# Mutations in a minibinder against a Borrelia cytosolic protein

The target was a cytosolic protein from Borrelia, or possibly one domain of it.

Target sequence: MDLQIDNQFNSVFKQDLALTNGINEQKQRLFIFLKTPKGSIKNAPHWGFDYDLAARFAKTSSLTQIKTYLSNIIQDLRIDAINIETTIINKKLNITFEFANDTLNMEIKI

Starting binder sequence: SGEEEKRRKELEVLITEVIKKLEKELGIKKFTPEQEEKLRQMMRQQAPLFASKGLESDEDKLDANVTIYKIILEN

All structures and binding effects described here were predicted by computation, not measured in a laboratory.

(1) The binder mutation Ile68→Phe replaced a helix 3 side chain that lay against the target's Ile41 and Trp47. For this mutant, the interface was predicted to bind far worse than in the parent sequence. No reliable binding arrangement emerged, but a rigid ring may have been too bulky for the space that isoleucine filled.

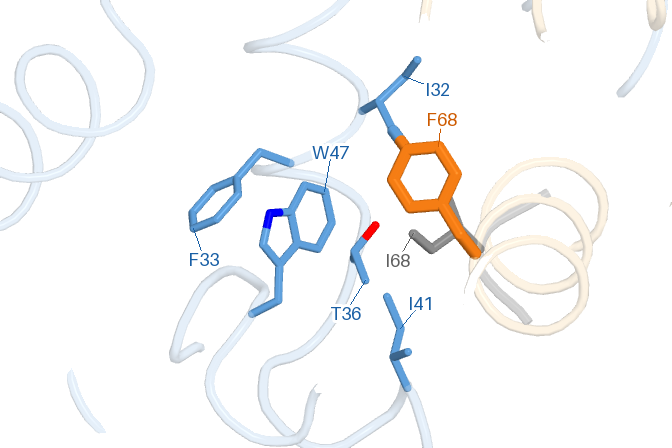
Binder Ile68→Phe, with the old side chain in gray, the new one in orange, and target residues Ile32, Phe33, Thr36, Ile41 and Trp47 in blue. The close-ups each come from a single predicted structure, whose polar contacts are dashed; the text goes by what most predictions agree on, which may be fewer bonds.

(2) Ile68→Trp put an indole at the same binder position, beside target Ile41 and Trp47. With this mutation, predicted binding weakened sharply, and again the binder could not be placed with confidence. Together, the two aromatic mutants suggested a site suited to a compact aliphatic side chain.

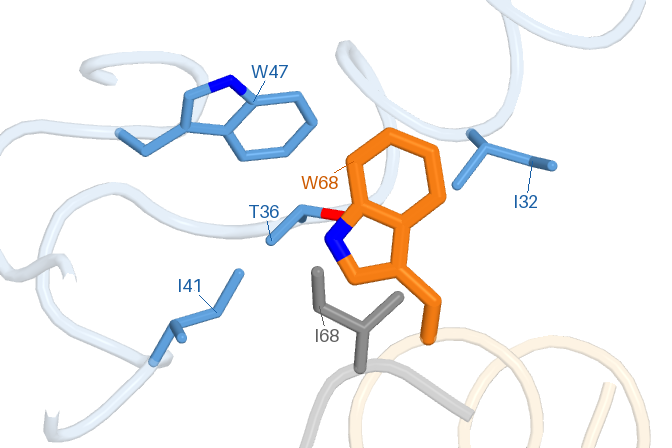
Binder Ile68→Trp with target Ile32, Thr36, Ile41 and Trp47.

(3) Asn75→Glu changed the binder's C-terminal residue, which only grazed target Gln8. The mutant's affinity was estimated to be close to that of the parent sequence, and it was not kept. Glu75 formed a salt bridge with target Lys35, but an ion pair at a mobile chain end may barely repay the cost of ordering and desolvating it.

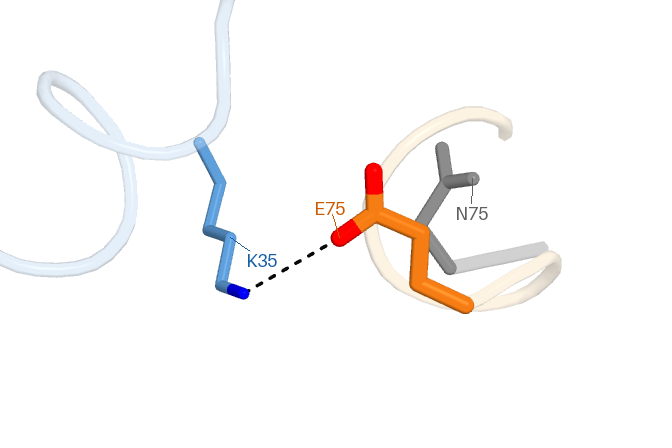
Binder Asn75→Glu with target Lys35.

(4) Gln46→Asn shortened a side chain on binder helix 2. The glutamine had hydrogen-bonded to the target's Gln28 and Glu25 backbone while resting against Gln28, Arg29 and Ile32. The predicted outcome was a loss of affinity, with no dependable model of the complex. The amide, on a stalk one methylene shorter, probably no longer reached its partners.

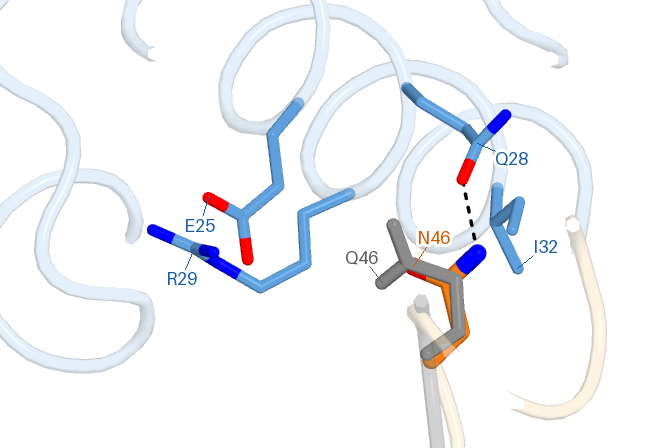
Binder Gln46→Asn with target Glu25, Gln28, Arg29 and Ile32.

(5) Asp63→Val, Ile71→Val, Ile72→Asn and Leu73→Gln came together on binder helix 3. Asp63 had brushed target Asn43, Ile71 had met target Pro37, Ile72 had covered target Val12 and Ile32, and Leu73 had touched target Phe9. Computed recognition of the target was poorer, and the binding mode was uncertain. Polar amides at 72 and 73, facing a hydrophobic surface, were plausible causes, although no mutation was isolated.

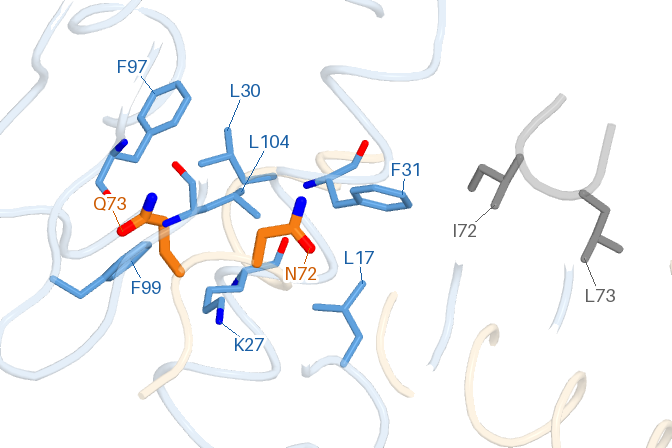
Binder Ile72→Asn and Leu73→Gln, superimposed on the parent pose, with target residues including Leu17, Lys27, Leu30 and Phe31.

(6) Gln46→Lys exchanged the binder amide that bonded to target Glu25 and Gln28 for an amine. The interface was predicted to bind far worse, and no trustworthy pose was found. Lysine cannot accept a hydrogen bond as glutamine can, and its charge may have been unwelcome beside target Arg29.

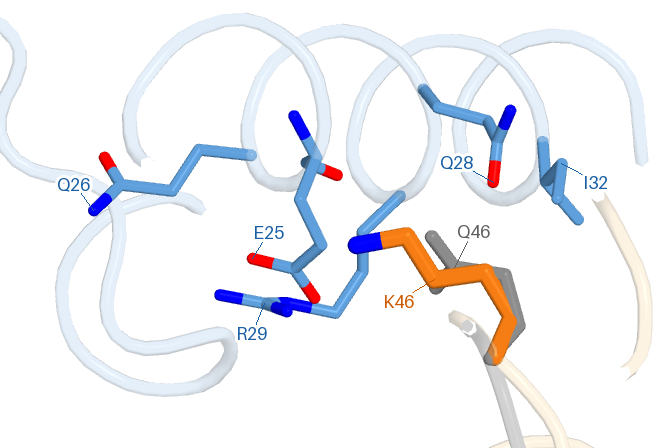
Binder Gln46→Lys, superimposed on the parent pose, with target Glu25, Gln26, Gln28, Arg29 and Ile32.

(7) Leu55→Gly removed a binder loop side chain that leaned on target Asn43. Predicted binding held roughly steady, and the parent sequence was retained. Glycine made no lasting contact, and binder Leu39 also lost touch with target Phe9. The leucine's contact with a polar side chain apparently contributed little.

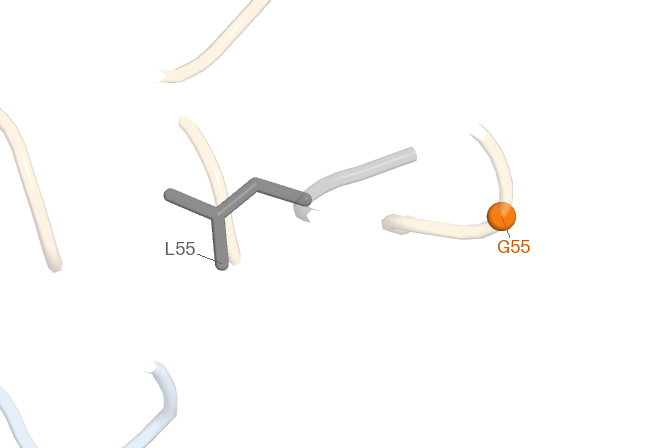
Binder Leu55→Gly, with the parent binder superimposed on the new pose and no target residue near enough to draw.

(8) Gln45→Lys altered a helix 2 residue that sat against target Glu25. Affinity was estimated to be about that of the parent sequence, so Gln45 stayed. The lysine only skimmed target Leu19, Glu25 and Gln28, forming no salt bridge with the glutamate, which may be why the charge brought nothing.

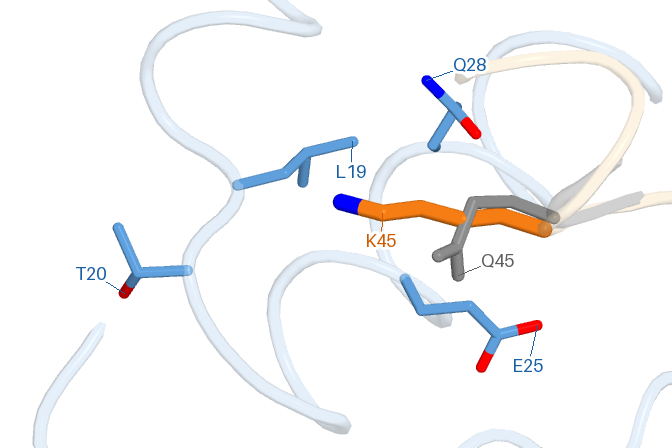
Binder Gln45→Lys with target Leu19, Thr20, Glu25 and Gln28.

(9) Phe31→Leu, Gln46→His, Asp63→Thr and Tyr69→Phe were combined. The binder's loop residue Phe31 had touched target Phe9, Gln46 had bonded to target Glu25 and Gln28, and Asp63 and Tyr69 had grazed target Asn43 and Ile32, respectively. The prediction was a large loss of affinity, without a convincing complex. The earlier mutants made position 46 a suspect, but the other mutations could also have contributed.

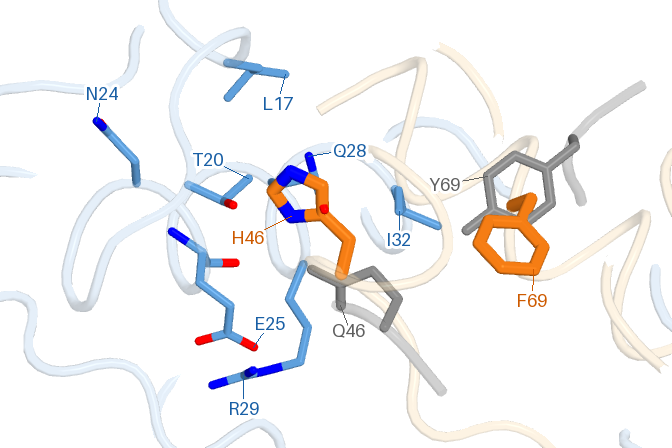
Binder Gln46→His and Tyr69→Phe, superimposed on the parent pose, with target residues including Glu25, Gln28, Arg29 and Ile32.

(10) Leu39→Arg changed a helix 2 residue in contact with target Phe9. Modelled recognition of the target was much poorer, and the binder's position was left unresolved. Binder Phe31, Gln35 and Leu73 also gathered around that ring, so the arginine probably forced a charge into a largely nonpolar cluster.

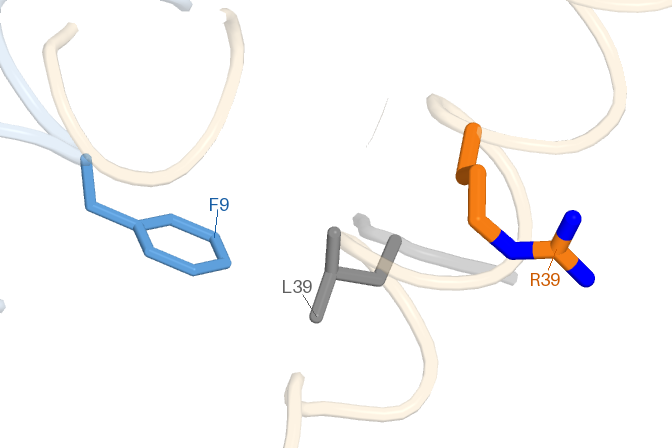
Binder Leu39→Arg, superimposed on the parent pose, with target Phe9.

(11) Thr67→Tyr enlarged a helix 3 residue that rested on target Ile41. This interface was predicted to bind worse. No pose was firm enough to show new contacts, though the ring may have crowded the surface that neighbouring binder Ile68 also used.

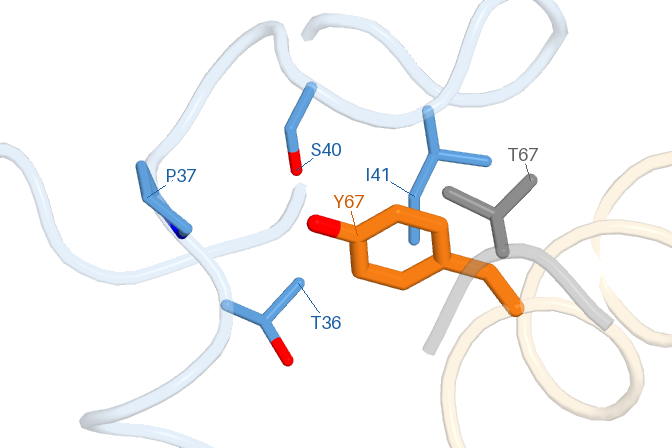
Binder Thr67→Tyr with target Thr36, Pro37, Ser40 and Ile41.

(12) Ile72→Leu moved the branch point of a helix 3 side chain that lay on target Val12 and Ile32. With this mutation, predicted binding improved, and the mutant became the parent sequence. Leu72 reached the target's Phe31 and Lys35 instead. Binder Met42 picked up target Ile32 and binder Thr67 picked up target Ser40, while binder Asp60 lost its backbone hydrogen bond to target Asn43. Leucine probably fitted this surface better, and its greater helix propensity may have helped.

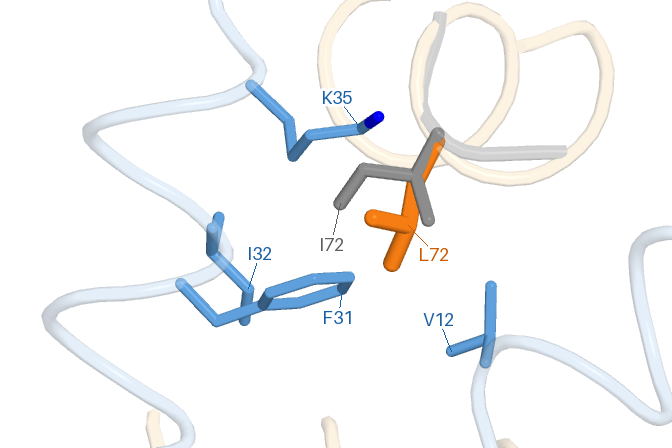
Binder Ile72→Leu with target Val12, Phe31, Ile32 and Lys35.

(13) Gln35→Glu replaced a helix 2 amide that hydrogen-bonded to target Asp6 and lay against target Phe9. Affinity was estimated to be lower than that of the new parent sequence. The binder shifted, leaving Glu35 on target Phe13. Binder Lys38 gained a hydrogen bond to that residue's backbone and binder Leu72 met target Ile32, but helix 3 lost its contacts with target Pro37 and Ser40. Repulsion from target Asp6 was a likely cause.

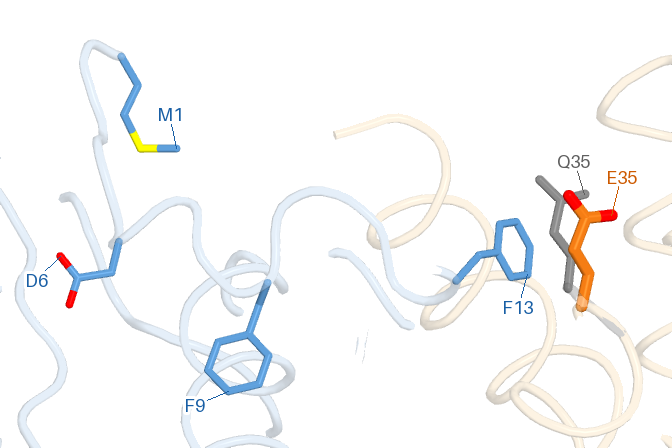
Binder Gln35→Glu with target Met1, Asp6, Phe9 and Phe13.

(14) Ile71→Leu reshaped the helix 3 residue touching target Pro37. The predicted outcome was essentially no change in affinity, and the mutation was not carried forward. Leu71 settled on target Thr36, apparently trading one contact for another of similar worth.

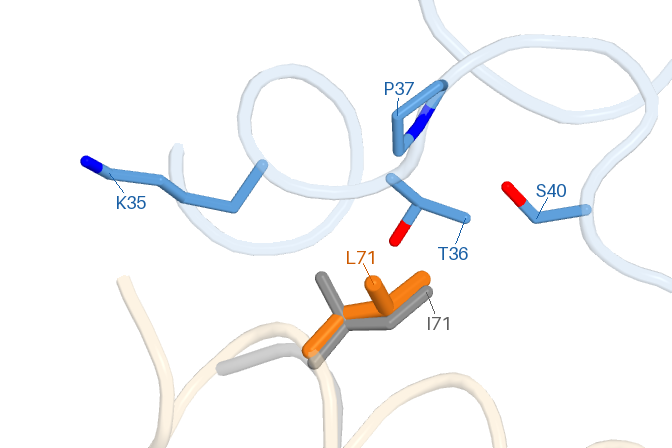
Binder Ile71→Leu with target Lys35, Thr36, Pro37 and Ser40.

(15) Gln35→Ile, Gln45→Leu, Asp60→Met and Thr67→Tyr spanned binder helices 2 and 3. Gln35 and Asp60 had hydrogen-bonded to target Asp6 and Asn43, respectively, while Gln45 had touched target Glu25 and Thr67 target Ser40. Predicted recognition was far poorer, and the binder docked differently. Ile35 had no stable partner, Leu45 skimmed target Thr20, Glu25 and Arg29, Met60 met target Ala44, and Tyr67 lay across target Thr36, Ser40 and Ile41. The new packing presumably could not replace the lost hydrogen bonds, and Thr67→Tyr had already been unfavorable alone.

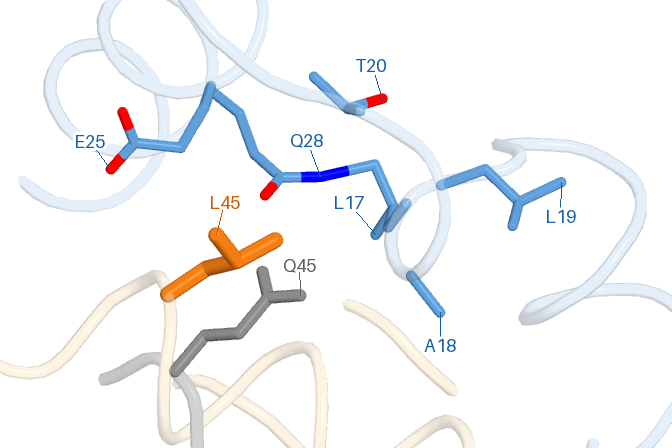
Binder Gln45→Leu with target residues including Leu19, Thr20, Glu25 and Gln28.

(16) Leu49→Pro changed a helix 2 residue nestled against target Arg29 and Trp47. The interface was predicted to bind far worse, with no credible docking. Proline lacks the backbone NH that a helix needs, so it probably distorted helix 2 as well as removing the leucine's packing.

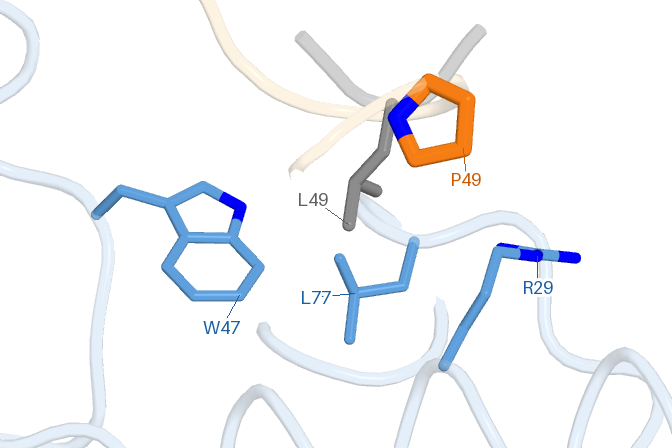
Binder Leu49→Pro with target Arg29, Trp47 and Leu77.

(17) Lys53→Ala trimmed a residue at the end of helix 2 that touched target Trp47. Computed binding improved, and the mutation joined Leu72 in the parent sequence. Ala53 still contacted the tryptophan, and binder Leu55 gained target Ala44. A methyl group seemed sufficient here, perhaps sparing the cost of confining a long, charged side chain.

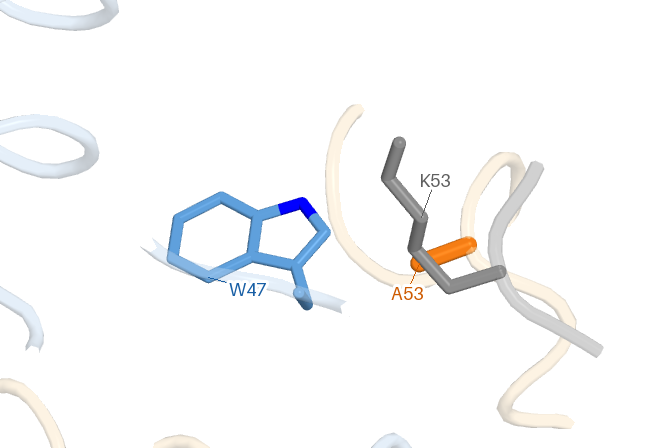
Binder Lys53→Ala with target Trp47.

(18) Lys29→Asp, Thr32→Ser and Glu56→Asp in the binder's loops were combined with Phe50→Ile on helix 2. None of the original residues had a persistent target contact. Affinity was estimated to be far higher than that of the parent sequence, and all four mutations were kept. Only Ile50 reached the target, lightly brushing Trp47. Elsewhere, binder Leu26 met target Ile5, and binder Gln46 and Ser52 gained hydrogen bonds to target Glu25 and Trp47, respectively. Binder Leu55 let go of target Ala44, as did binder Leu72 of target Lys35. The benefit may have come indirectly, through better seating of the helices, but the contacts did not reveal which mutation was responsible.

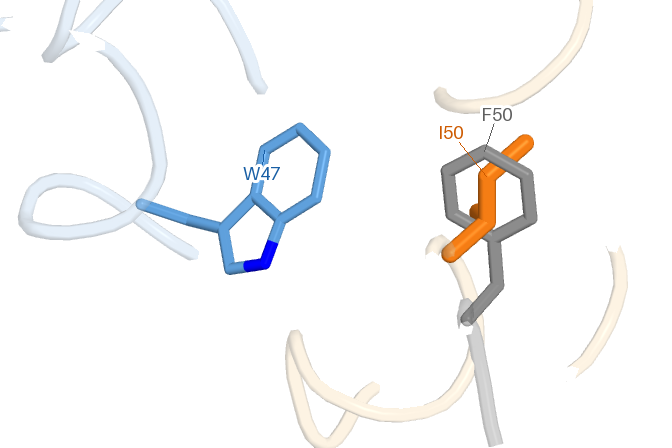
Binder Phe50→Ile with target Trp47.

Mutant 18 was the best design overall, predicted to bind far better than the starting binder and with a confidently modelled interface. It carried Lys29→Asp, Thr32→Ser, Phe50→Ile, Lys53→Ala, Glu56→Asp and Ile72→Leu.

Final binder sequence: SGEEEKRRKELEVLITEVIKKLEKELGIDKFSPEQEEKLRQMMRQQAPLIASAGLDSDEDKLDANVTIYKILLEN

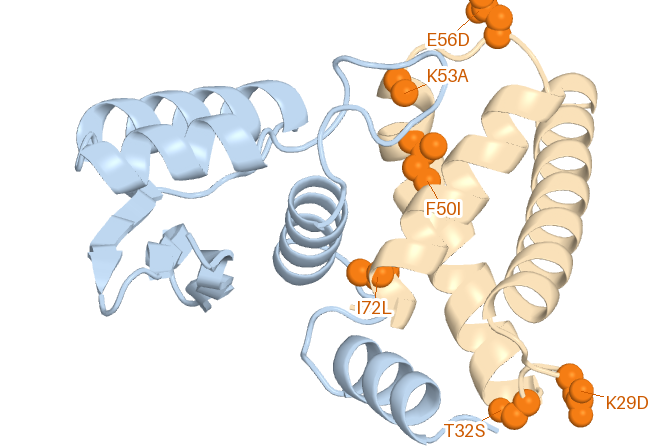
The whole final complex, with the target in pale blue, the binder in pale orange, and side chains that differ from the start as orange spheres.

The predictions favored a largely aliphatic face on binder helices 2 and 3, arranged around a well-placed glutamine. Binder Gln46 hydrogen-bonded to target Glu25 and Gln28, and neither asparagine nor lysine could stand in for it. On one side, the target's Phe9 and Phe13 were met by binder Leu39, with neutral Gln35 and Leu73 also on Phe9. Target Val12, Phe31 and Ile32 were served by leucine at binder position 72, which was preferred to isoleucine. On the other side, target Ile41 and Trp47 suited the binder's Leu49, Thr67 and Ile68, with a small alanine at 53.

The predictions argued against aromatic rings at binder positions 67 and 68, arginine at 39, glutamate at 35 and proline at 49. Positions 45, 55, 71 and 75 tolerated the single mutations tried, without benefit even from a new salt bridge. Binder Asp29, Ser32, Ile50 and Asp56 were strongly favored as a set, although they made almost no contact with the target themselves.